Student: The target is a DUF2059 domain-containing protein from Vibrionales: MKVSTGYKLLALASVILIAYGSAWLKAYSLSENYFAYAEQQYEQGELVTALKGMNKLELRIEDEYLGGYQQVIETWRNATLGPKPDAYYQSLDKPALIIEQLNEQQLMEFIEIYVQLDSRYVPTAADQLRRLAKQSGNDALYQEMTEFLTEAFPRYKMKEI

The starting binder is a nanobody, numbered sequentially like the target: QVQLVESGGGLVQAGGSLRLSCAASGFTSGIYTIYWYRQAPGKEREWVAAIGSLSGRIRYADSVKGRFTISRDNAKNTVYLQMNSLKPEDTAVYYCNVKIVRSGEELGDYWGQGTQVTVSA

Tutor: All the structures and binding effects here are predicted by computation rather than measured.

Student: My colleague thinks the binder's Arg57Lys mutant binds more poorly than the starting design. Is that true?

Tutor: No, predicted binding is comparable. In CDR2, arginine rests against the target's Glu109. Lysine keeps that contact and adds a salt bridge to it, while another appears between binder Glu105 and target Arg155. They bring no clear benefit, so the starting design remains the current lead.

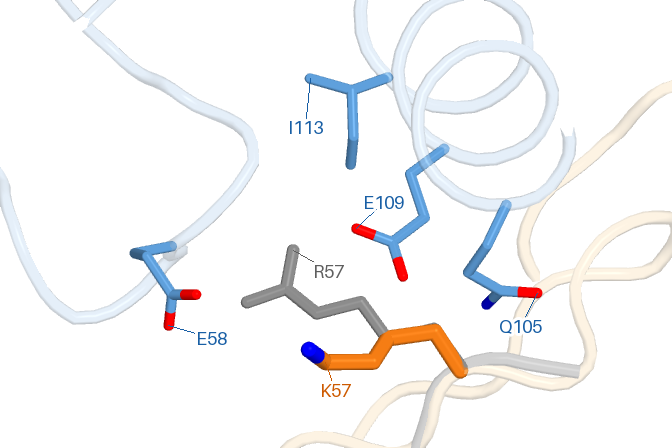
Arg57Lys near target Gln105, Glu109 and Ile113, with the old side chain gray, the new one orange and target residues blue. Each close-up shows one of several predicted models, with close polar atoms joined by dashes; the text follows the consensus of the predictions, so the two can differ.

Student: Which way does binding move with Leu54Met?

Tutor: Neither way, in the prediction. Both side chains lie against the target's Met108 and Met145, and the backbone hydrogen bond to its Glu112 survives. Methionine trades packing on Glu112 for Glu144, and binder Tyr35 and Trp47 pick up contacts with target Leu57 and Glu58. Another flexible, greasy residue seems acceptable here, but the swap is not kept.

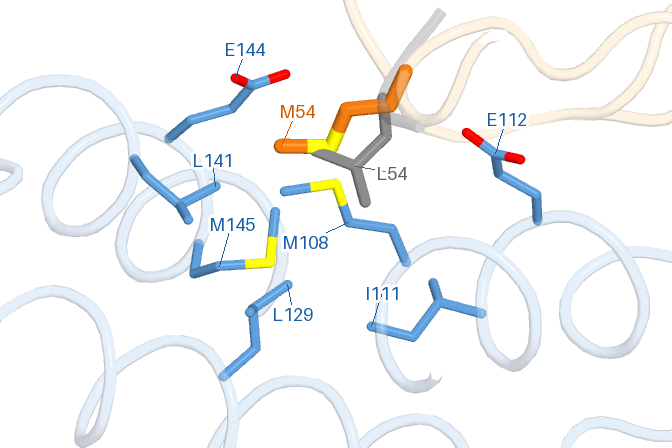
Leu54Met among target Met108, Glu112, Glu144 and Met145.

Student: I need a binder at least as good as the current lead. Does Gly30Phe clear that bar?

Tutor: Yes, it is predicted to match the lead, though not to replace it. This CDR1 glycine only grazes the target's Glu144, and the phenylalanine ring finds no lasting partner.

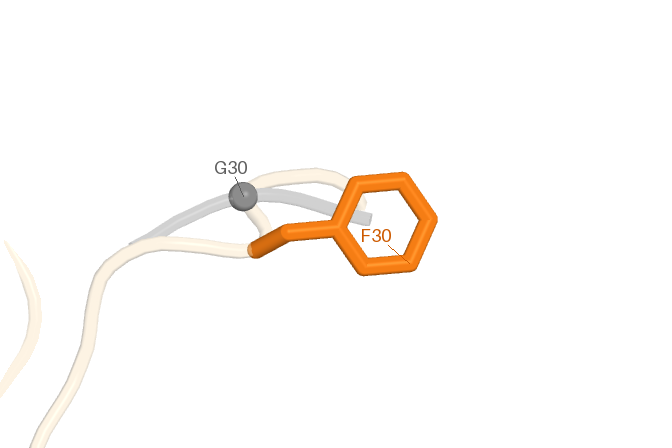
Gly30Phe, with no target residue close enough to be drawn.

Student: What happens if I introduce Leu107Phe?

Tutor: Predicted binding decreases. This CDR3 leucine sits against the target's Gln116. Phenylalanine reaches Val115 as well, and binder Glu105 gains a salt bridge to target Arg155, so the contacts do not explain the loss.

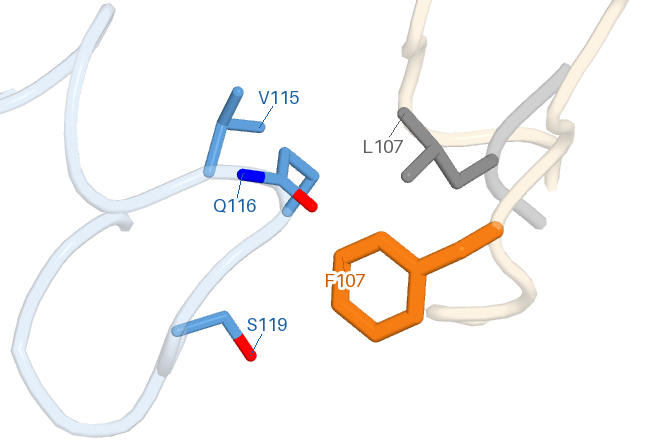
Leu107Phe beside target Val115, Gln116 and Ser119.

Student: Is Ser53Thr likely to harm binding?

Tutor: Yes, it is predicted to. Either residue hydrogen-bonds to the target's Glu112 through the backbone, so the contacts offer no reason. Perhaps the branched threonine fits this part of CDR2 less comfortably.

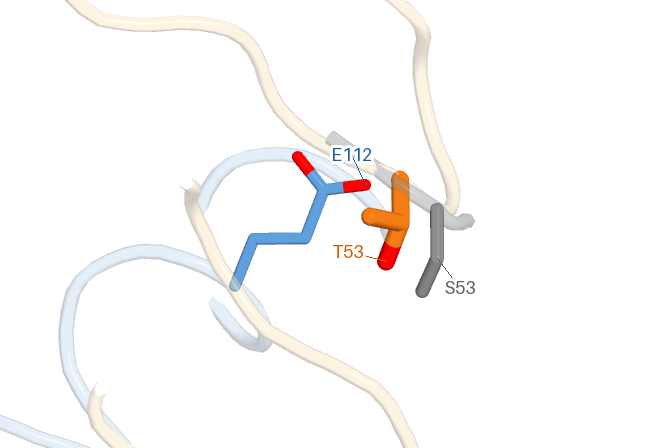
Ser53Thr beside target Glu112.

Student: Does Ser55Leu gain or lose affinity against the current lead?

Tutor: Neither, as modelled, so serine stays. Leucine still lies against the target's Met108 and Glu109 and keeps the backbone bond to Glu112. It gives up the hydroxyl's bond to Glu112 and a backbone bond to Gln105, while binder Ile31 and Arg57 lose some packing. Its larger nonpolar surface may compensate.

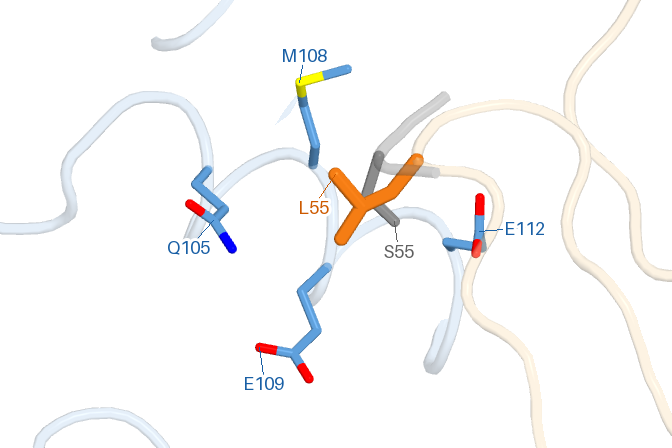
Ser55Leu near target Gln105, Met108, Glu109 and Glu112.

Student: My colleague expects Leu54Asn to bind more poorly than the current lead. Do you agree?

Tutor: Yes, predicted binding is far poorer. The mutant cannot be placed reliably on the target, so its contacts are unknown. Leucine nestles against the target's Met108 and Met145, and methionine can stand in for it, which suggests that a short, polar amide is ill suited to this greasy patch.

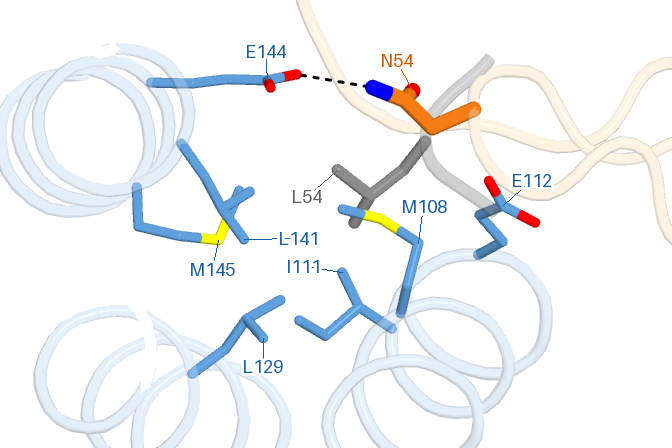
Leu54Asn with target Met108, Ile111, Glu112 and Met145.

Student: For Glu105Ile, what is the direction of any change?

Tutor: Downward: computed binding deteriorates. In CDR3, glutamate leans on the target's Phe153 and makes a main-chain hydrogen bond with Ala152. Isoleucine merely brushes Ala152, perhaps because its branching disturbs the loop's shape. New contacts from binder Tyr35 and Trp47 to target Leu57 and Glu58 apparently cannot make up for that.

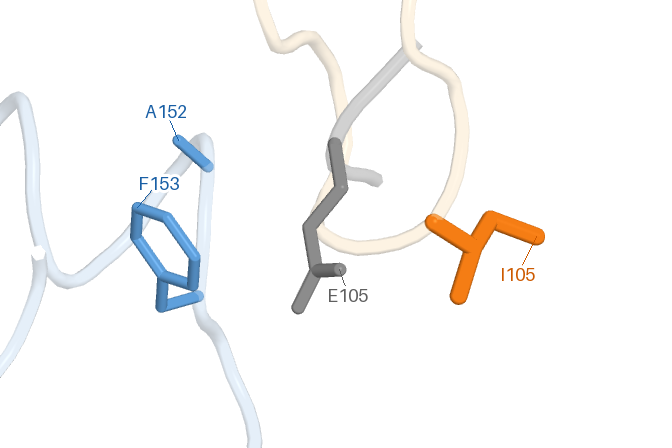
Glu105Ile beside target Ala152 and Phe153.

Student: Is Leu107Ser at least as good as the current lead?

Tutor: No, it is predicted to fall short. Serine loses leucine's hold on the target's Gln116. Binder Glu105 also lets go of target Ala152 and Phe153, although binder Ser103 gains a backbone bond with target Glu151. Leucine may help position CDR3, and it fares better than both the smaller and the larger replacement.

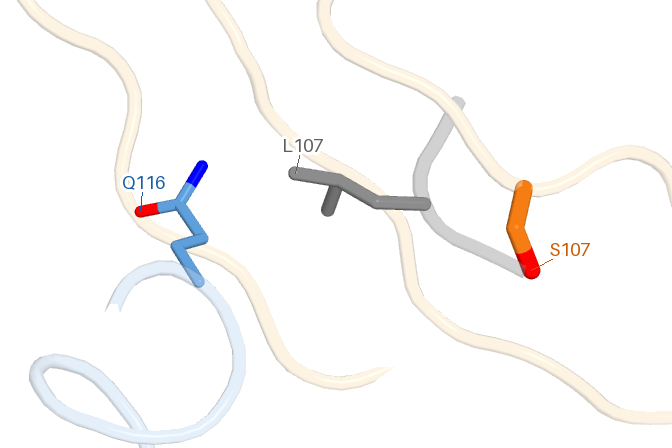
Leu107Ser beside target Gln116.

Student: Suppose I introduce Val101Phe. What happens to binding?

Tutor: It is predicted to increase, and this mutant becomes the current lead. Valine in CDR3 touches the target's Val115 and Ala152. Phenylalanine keeps those and extends to Phe148 and Phe153. Filling this aromatic, nonpolar patch probably outweighs the losses: binder Ile31 no longer meets target Met145, and binder Glu105 drops its backbone bond with target Ala152.

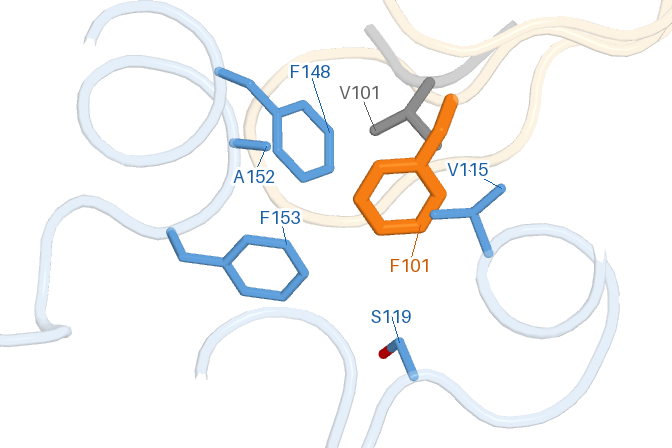
Val101Phe among target Val115, Phe148, Ala152 and Phe153.

Student: Is adding Ile31Val likely to be harmful?

Tutor: No, the prediction is that it helps, and the current lead now carries both swaps. Valine in CDR1 meets the same target residues as isoleucine: Ile111, Glu112 and Phe148. The gains are in CDR3, where binder Gly104 and Glu105 form backbone bonds with target Glu151 and Ala152. Since binder Phe101 also touches Phe148, trimming position 31 may let the loops settle together.

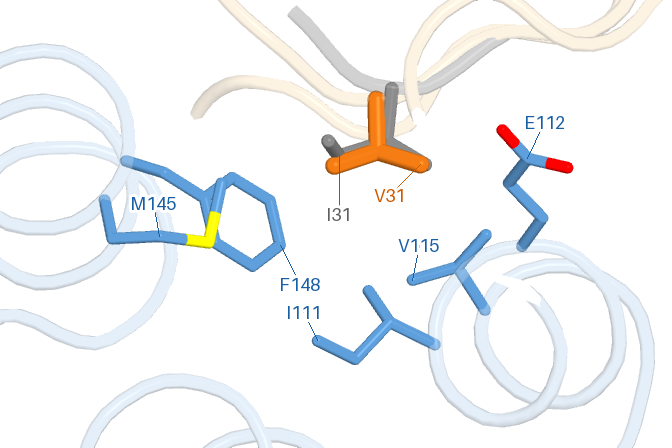
Ile31Val near target Ile111, Glu112 and Phe148.

Student: Does Val31Glu lose or gain affinity relative to that lead?

Tutor: It loses a great deal of predicted affinity, and no dependable bound arrangement emerges. Glutamate would put a negative charge against the target's nonpolar Ile111 and Phe148 and beside its acidic Glu112. Both burial and repulsion are plausible costs, so valine stays.

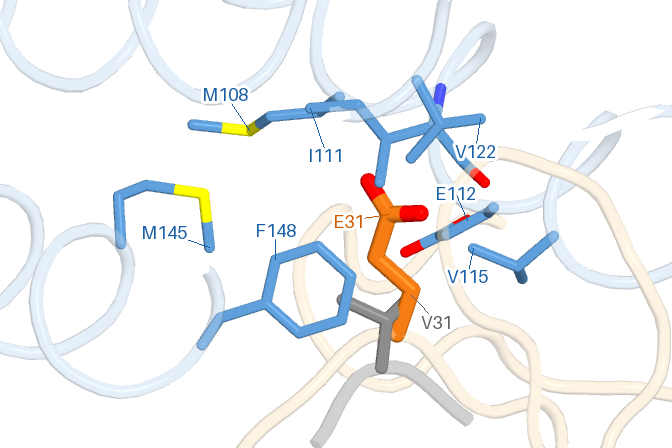
Val31Glu laid onto the earlier design's pose, near target Ile111, Glu112, Val115 and Phe148.

Student: My colleague suspects that Ile100Arg weakens binding. Is that so?

Tutor: Yes, and the predicted loss is large. Isoleucine has no stable contact with the target, and arginine only skims its Glu151. Yet binder Phe101 loses target Phe148, and the backbone bonds from binder Gly104 and Glu105 disappear. Ile100 probably supports the CDR3 shape that its neighbours need.

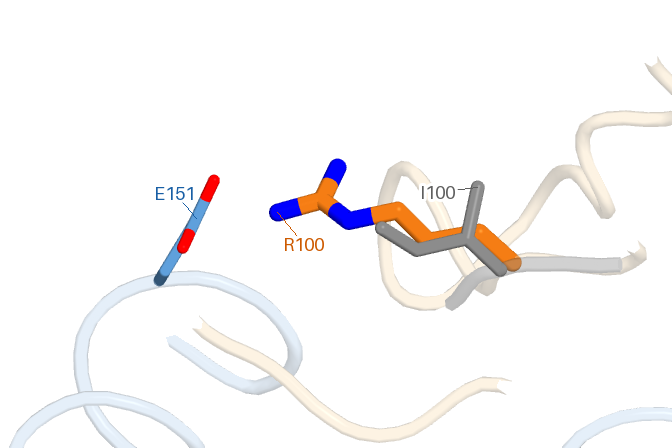
Ile100Arg near target Glu151.

Student: In which direction does Ser103Arg take binding?

Tutor: Downward, by the prediction. Serine lightly touches the target's Glu151 and Ala152, while arginine just brushes Glu151 and forms no salt bridge despite the opposite charge. So small a change in contacts does not account for the decline.

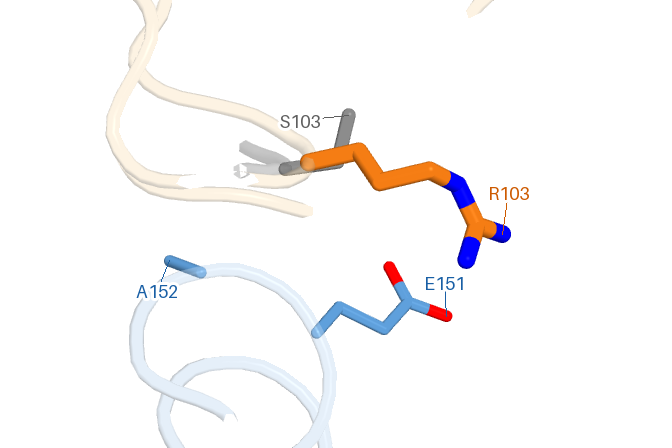
Ser103Arg beside target Glu151 and Ala152.

Student: Does Gly104Asn meet the bar set by the current lead?

Tutor: Yes, its computed binding is about equal, and the lead is unchanged. Both residues bond to the target's Glu151 backbone to backbone, which may be why the added side chain matters little.

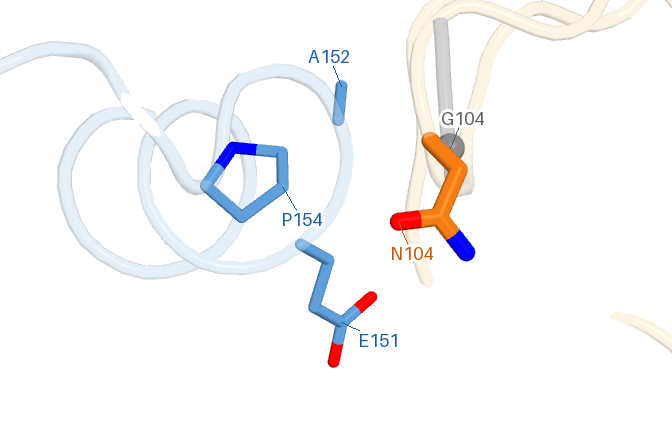
Gly104Asn near target Glu151, Ala152 and Pro154.

Student: Which design is best overall?

Tutor: The one carrying Ile31Val and Val101Phe. It is predicted to bind far better than the start, with moderate confidence in the modelled interface. Its sequence is: QVQLVESGGGLVQAGGSLRLSCAASGFTSGVYTIYWYRQAPGKEREWVAAIGSLSGRIRYADSVKGRFTISRDNAKNTVYLQMNSLKPEDTAVYYCNVKIFRSGEELGDYWGQGTQVTVSA

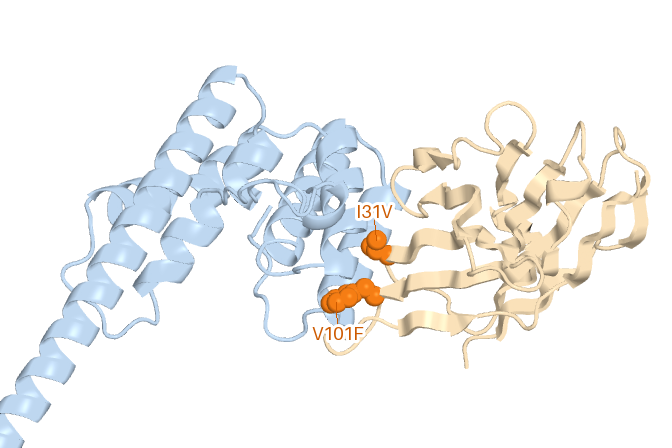
The whole final complex, with the target pale blue, the binder pale orange and the Ile31Val and Val101Phe side chains as orange spheres.

Student: What does this target want from a binder?

Tutor: The predictions favor well-fitted nonpolar side chains against the target's helices. On the binder, that means phenylalanine at 101 to reach target Phe148 and Phe153, a compact valine at 31 alongside it, and leucine or methionine at 54 against target Met108 and Met145. Leucine is preferred at 107, against target Gln116.

Around that core, they favor keeping the hydrogen bonds from CDR2 to target Glu112 and from the CDR3 backbone to target Glu151 and Ala152. Binder Ser53, Ser103 and Glu105 are best retained, as is Ile100, whose role appears indirect. Binder positions 30, 55, 57 and 104 tolerate the swaps tried, without gain. Above all, the predictions argue against a short polar residue at 54, a negative charge at 31 and arginine at 100.